# Editing a nanobody against a bacterial acetyltransferase

The target is bacterial [ribosomal protein bS18]-alanine N-acetyltransferase.

Target sequence: MSERQLRDAEPRDLDQLLEIERAQFPEPWTRSMLLDEIGNHDSRRYRVLELAGEILGYAGVMFVLGDELHLNSIATKPGFEGSGVARALMDDLIFDAENRGVARATLEVAASNERAQRLYYHYGFSPVGVRRRYYSLTGEDALIMWAHWDEPKA

Starting nanobody, numbered sequentially: DVQLVESGGGLVQPGGSLRLSCAASGFTVSGNTMGWFRQAPGKEREFIGAISWGDNIAYYADSEQGRFTISRDNSKNTLYLQMNSLRPEDTAVYYCAKKRRGSIFLRRVSAYEYWGQGTLVTVSS

This is the structural model for those sequences.
Amino acid sequence: MSERQLRDAEPRDLDQLLEIERAQFPEPWTRSMLLDEIGNHDSRRYRVLELAGEILGYAGVMFVLGDELHLNSIATKPGFEGSGVARALMDDLIFDAENRGVARATLEVAASNERAQRLYYHYGFSPVGVRRRYYSLTGEDALIMWAHWDEPKA
Amino acid sequence: DVQLVESGGGLVQPGGSLRLSCAASGFTVSGNTMGWFRQAPGKEREFIGAISWGDNIAYYADSEQGRFTISRDNSKNTLYLQMNSLRPEDTAVYYCAKKRRGSIFLRRVSAYEYWGQGTLVTVSS
Repeated sequence: MSERQLRDAEPRDLDQLLEIERAQFPEPWTRSMLLDEIGNHDSRRYRVLELAGEILGYAGVMFVLGDELHLNSIATKPGFEGSGVARALMDDLIFDAENRGVARATLEVAASNERAQRLYYHYGFSPVGVRRRYYSLTGEDALIMWAHWDEPKA
Repeated sequence: DVQLVESGGGLVQPGGSLRLSCAASGFTVSGNTMGWFRQAPGKEREFIGAISWGDNIAYYADSEQGRFTISRDNSKNTLYLQMNSLRPEDTAVYYCAKKRRGSIFLRRVSAYEYWGQGTLVTVSS
């Protein structure tokens, strides 16, 4: 019986990651940008959720100042939305962040992306600002969200 | 009423194996994130691992990965901890726990709302 597995992204994953990028983002990363991200183990960590060789989703973070992270990307393969992929990736990232002593996290999300915002609220993020016309192709605003994981409430 | 009952603890020689069970009632194991912890004499309760709700993704403390395996049997509403290659430092009372739905943390004792009574594992030559 095949099980879903979390692991670090590798260069062999690039074709599948690019497919998800192009399907989920109006301004997808290029192959060379994504390769640079997954290879930068000093300040990045990119993770995939895999089932029998199929990548169901991925997420990546950048570590800042030793106690902060920025969620750079989280994406679910088309057809797997609502099947727990994003939650598994978020749980994985937080499990690792807690081990590293990360105290704060930040991200940008489209103002219209209510599904992603609900996910982020669940993980302790709340909006603190707006970057107007952050997404250059769509002209859409981004919400800036922060989570504070060093406070004793969970 | 929510209840968790651990069983399967006992005396085992170094290098041996043991499977602990945690029978749950009042909620479904498959619908909840569940954790295993242990407490050695004179020490604080220590995270061993957790299994996420809805799937079979398990998370392990770095020091225990590879020796311990968390699984569940949804038809019996039971959580398992398979322990292999046991060492004297694994001697502890082992607890299963149900994570509170509002918590996003897996490693913290404070993230878990219901606990079993514990089962003693003694590893001694």

All structures and binding outcomes here come from computation, not measurement.

## 1. I57F, R107Y, R108N

May I ask whether I57F, R107Y and R108N loosen the binder's hold? Yes, the predicted hold is far weaker, and the starting design remains the incumbent, the best so far.

Originally, binder I57 touches target R4 and L6, R107 hydrogen-bonds to target F95's backbone, and R108 forms a salt bridge with target E98. The variant cannot be placed reliably, so no single edit can be blamed.

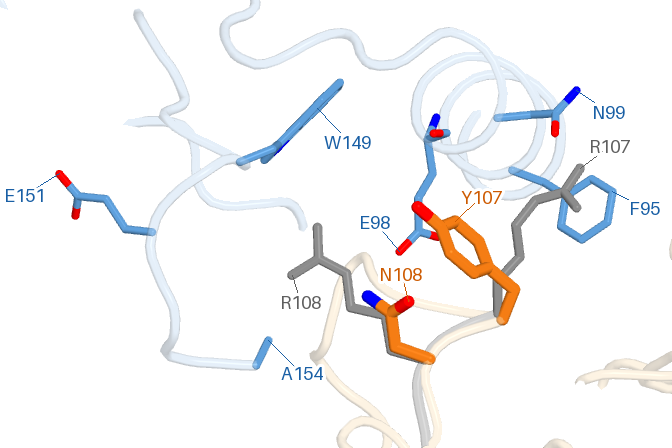
R107Y and R108N, overlaid on the earlier pose near target F95, E98 and W149, with old side chains gray, new ones orange and target residues blue. The close-ups each come from a single predicted structure, whose polar contacts are dashed; some don't hold up in repeat predictions, and the text doesn't count them.

## 2. D55L

Is the D55L variant predicted to be the better binder? Yes, and it becomes the incumbent.

In CDR2, D55 has no lasting contact, whereas leucine rests against target R4 and G84. A nonpolar side chain probably suits the arginine's hydrocarbon stem and the exposed surface at glycine.

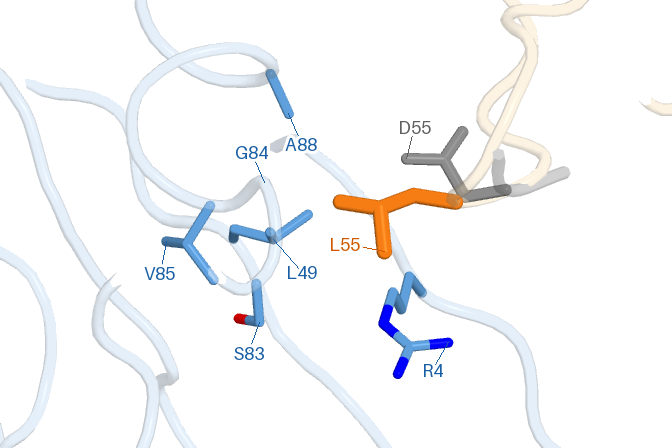
D55L beside target R4 and G84.

## 3. Y59N, R107L, R108M

Before ordering Y59N with R107L and R108M, should I expect better or worse binding? Far worse, by prediction, so the incumbent stays.

CDR2's Y59 spans target L6, D91, D92 and F95 and hydrogen-bonds to target A88's backbone. Removing that ring and both CDR3 arginines disturbs much of the interface, and no dependable binding arrangement emerges.

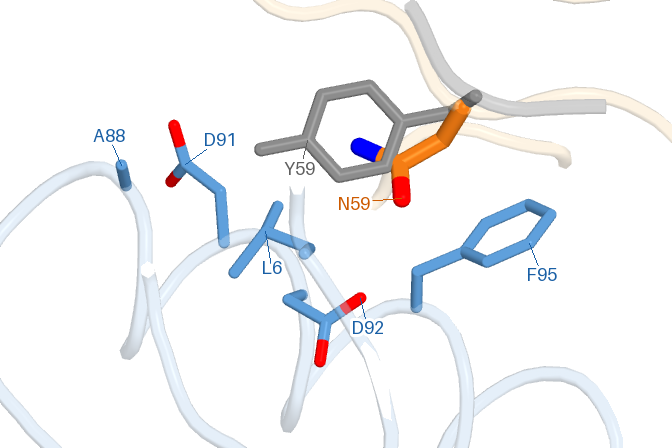
Y59N near target L6, D91, D92 and F95.

## 4. Y59R

Is Y59R alone expected to keep, gain or lose binding? It is likely to lose a great deal, and is dropped.

Arginine keeps the bond to target A88 and adds a salt bridge with target D92, but leaves target L6, while binder L55 leaves target G84. Pairing charges apparently cannot repay putting a charged group on this partly hydrophobic patch.

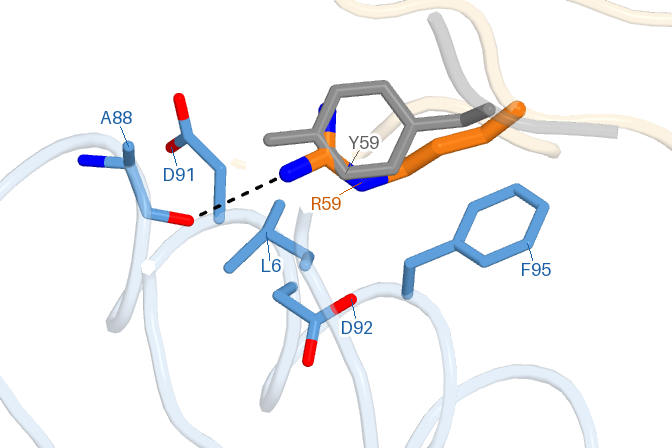
Y59R among target L6, A88, D92 and F95.

## 5. I104V, F105L, A111S

Consider I104V, F105L and A111S: do they raise, lower or preserve binding? They raise predicted binding, and all three join the incumbent.

In CDR3, V104 keeps target Y123 and adds W149, L105 keeps target E98 and W149 but leaves I94, and position 111 stays out of contact. Binder R107 gains a backbone hydrogen bond to target E98, while R108 loses its bonds to target E98 and W149. Smaller hydrophobic residues may let the loop settle better, though no edit is tested alone.

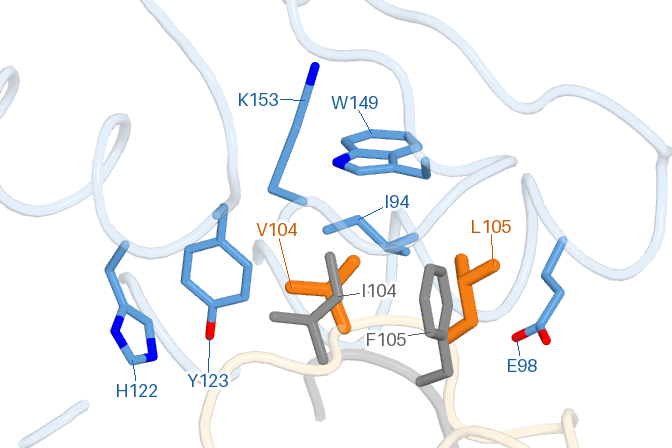
F105L and I104V near target I94, E98, Y123 and W149.

## 6. Y59R

On this new incumbent, does Y59R reduce the hold? Yes, the modelled hold falls sharply, and tyrosine stays.

Arginine again trades target L6 for a salt bridge with target D92. Even an added hydrogen bond from binder S52 to target D91 does not compensate.

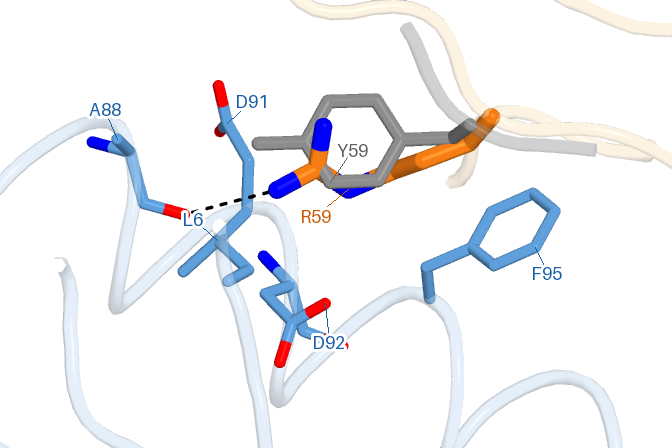
Y59R beside target L6, D91 and D92.

## 7. G31D, W53D, G102T

Do G31D, W53D and G102T make a better binder? No, it is predicted comparable, and the incumbent stands.

Binder W53 lies against target R87, and D53 forms a salt bridge there instead, possibly an even exchange. Binder positions 31 and 102 make no lasting contact before or after.

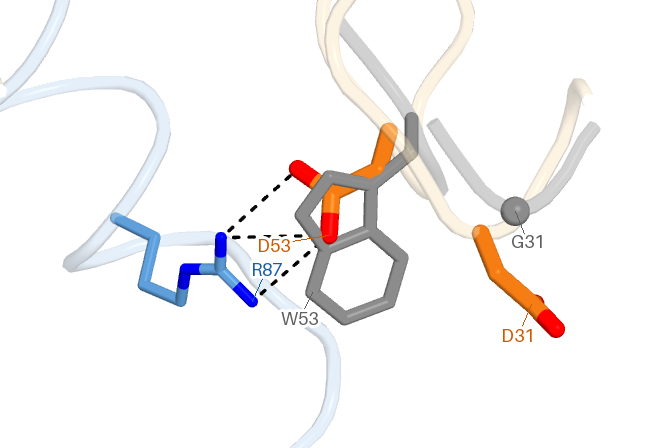
W53D and G31D with target R87.

## 8. Y59R, L105Y, R107H

If I order Y59R with L105Y and R107H, is it expected to bind better or worse? Far worse, so none is kept.

The variant finds no trustworthy placement. Y59R is already harmful alone, so we learn little about changing binder L105, beside target W149, or R107, beside target F95.

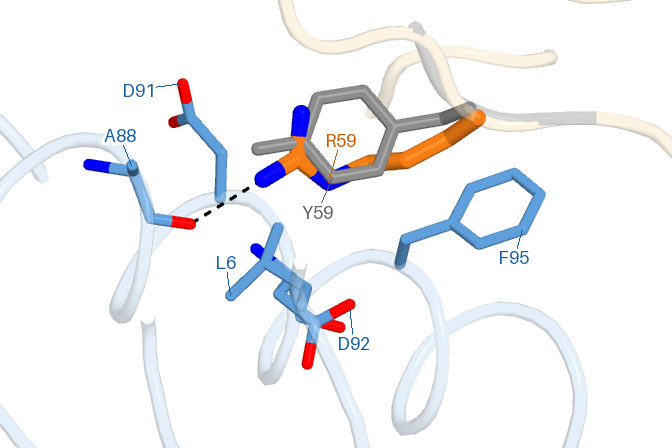
Y59R near target A88, D92 and F95.

## 9. S52D, L55Y, L105M

Could you tell me whether S52D, L55Y and L105M should keep, gain or lose binding? A large loss is predicted, leaving the incumbent unchanged.

Y55 adds contacts with target V85 and A88 and hydrogen bonds to the target backbone at S83 and V85, while M105 keeps leucine's partners. However, binder Y59 loses target L6 and A88, and D52 loses serine's faint contact with target D91. Repulsion between those aspartates, or displacement by the bulky tyrosine, may outweigh the gains.

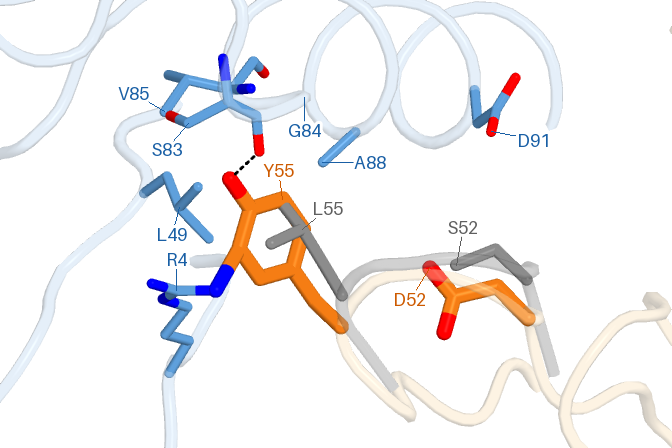
L55Y and S52D near target S83, V85 and D91.

## 10. G54L, I57W, L106R

Take G54L, I57W and L106R: is binding raised, lowered or preserved? Computed binding is greatly lowered, and the edits are discarded.

In the incumbent, G54 has no stable partner, I57 meets target L6 and L49, and L106 meets target F95. Added bulk or charge may spoil these hydrophobic contacts, but the variant's structure is too uncertain to say.

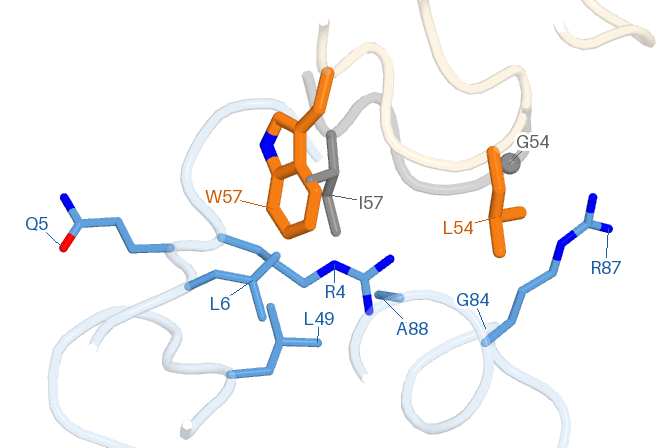
I57W and G54L near target R4, L6 and L49.

## 11. V29F, S52T, W53D

Do V29F, S52T and W53D weaken the hold? No, the predicted hold becomes firmer, and all three are carried forward.

CDR1's position 29 stays out of contact, T52 grazes target D91 as serine does, and D53 gives up tryptophan's contact with target R87, here without a salt bridge. Binder V104 gains target I94, but contacts at the edited positions do not explain the improvement.

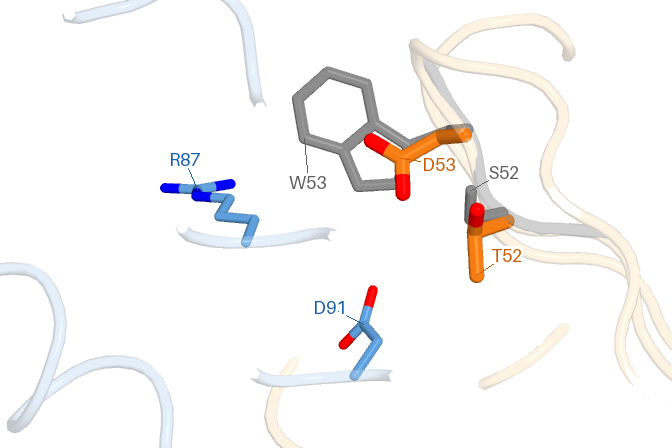
W53D and S52T with target R87 and D91.

## 12. A58P

Is A58P predicted to improve the binder? No, it is comparable, and alanine stays.

Neither residue engages the target steadily. Neighbouring binder Y59 gains a hydrogen bond to target D92's backbone, without evident benefit.

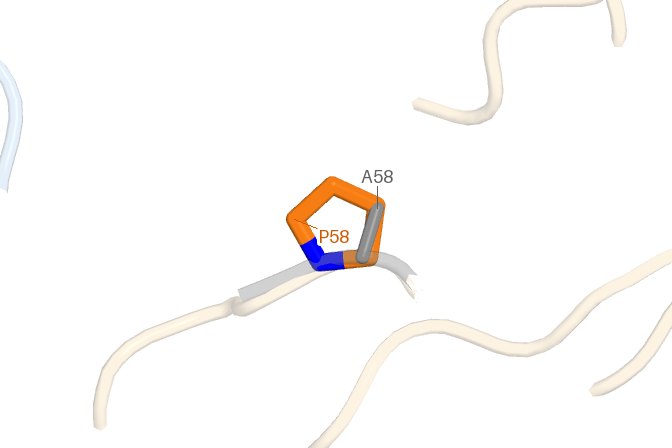
A58P, with no target residue close enough to draw.

## 13. V104G, L106I, R107L

I'm weighing V104G with L106I and R107L: is it better or worse than the incumbent? Neither; predicted binding is about the same, so it is not adopted.

G104 loses most of valine's contact with target I94, Y123 and W149, while I106 keeps target F95. L107 loses the salt bridge to target E98 but still lies along target F95, E98 and N99. Binder positions 106 and 107 both retain backbone hydrogen bonds to target E98, which may explain the tolerance.

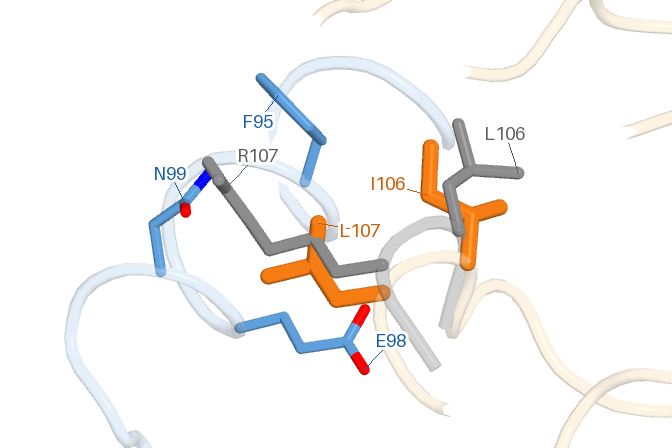
R107L and L106I beside target F95, E98 and N99.

## 14. V104P, R108P, V109T

Are V104P, R108P and V109T expected to keep, gain or lose binding? They are likely to lose binding, so the incumbent remains.

P104 keeps valine's partners and position 109 has none, but P108 forfeits a salt bridge with target D150. Binder Y59 also loses target L6 and A88, and framework D62 loses target N99. Two rigid prolines may distort CDR3 and shift the binder.

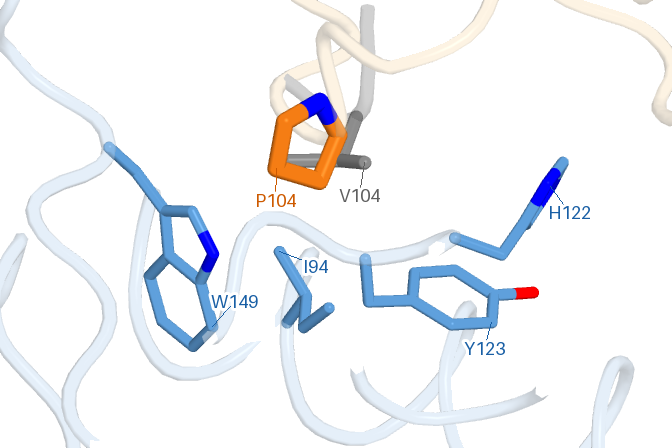
V104P near target I94, Y123 and W149.

## 15. L55N, R107L, V109D

Consider L55N, R107L and V109D: does binding rise, fall or hold? It is predicted to fall, and the variant is set aside.

N55 replaces leucine's nonpolar contacts at target R4 and G84 with hydrogen bonds. L107 loses the salt bridge to target E98, a loss tolerated in variant 13. Suspicion therefore falls on polar N55, or on D109, which makes no lasting contact but adds negative charge to a loop facing acidic residues.

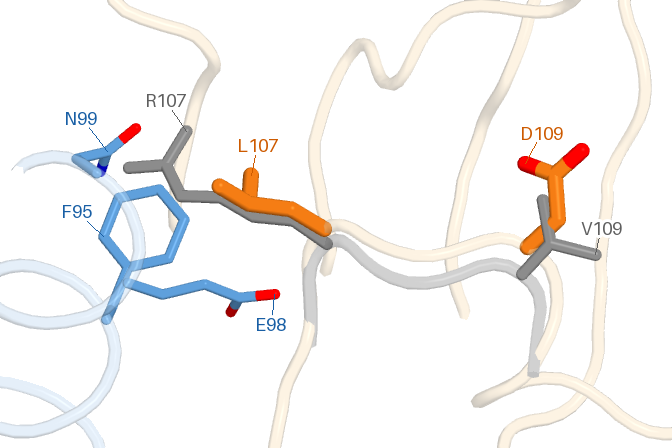
R107L and V109D with target F95, E98 and N99.

## 16. Y59L, L105F, R107V

Might Y59L, L105F and R107V reduce the hold? No, the predicted hold is about the same, and the incumbent is retained.

Of tyrosine's partners, L59 keeps only target F95. V107 loses its salt bridge with target E98 but keeps the backbone bond. F105 gains target I94 and A103, perhaps compensating. In this company, binder position 59 does not require tyrosine.

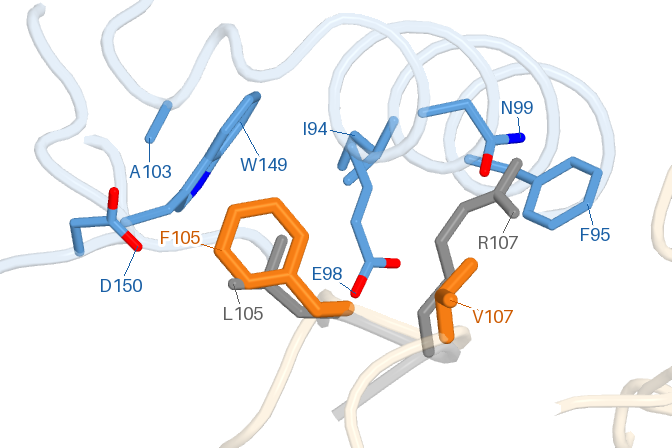
L105F and R107V near target I94, F95, E98 and W149.

## What the target favors

The best design is variant 11, predicted to bind far better than the start. It carries V29F, S52T, W53D, D55L, I104V, F105L and A111S.

Final sequence: DVQLVESGGGLVQPGGSLRLSCAASGFTFSGNTMGWFRQAPGKEREFIGAITDGLNIAYYADSEQGRFTISRDNSKNTLYLQMNSLRPEDTAVYYCAKKRRGSVLLRRVSSYEYWGQGTLVTVSS

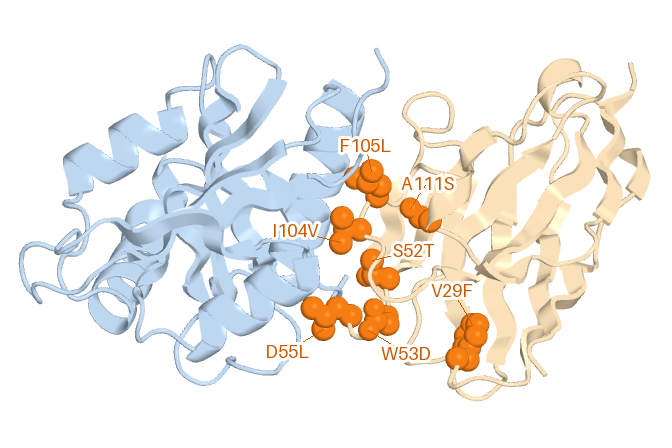
The final complex, with the target pale blue, the binder pale orange and changed side chains as orange spheres.

The predictions favor hydrophobic coverage of target F95, which binder F47, Y59, L106 and R107 surround. In CDR2, they favor leucine at 55, the only gain traced to one edit, with I57 against target L6 and tyrosine, or possibly leucine, at 59. In CDR3, they favor moderately sized hydrophobic residues at 104 and 105 beside target W149, and backbone hydrogen bonds from 106 and 107 to target E98. Position 107 can accept leucine or valine in some combinations.

They argue most clearly against arginine at binder position 59, despite its salt bridge. Less certainly, since these edits come in groups, they disfavor aspartate at 52 or 109, asparagine or tyrosine at 55, aromatic bulk at 57, arginine at 106 and replacing R108.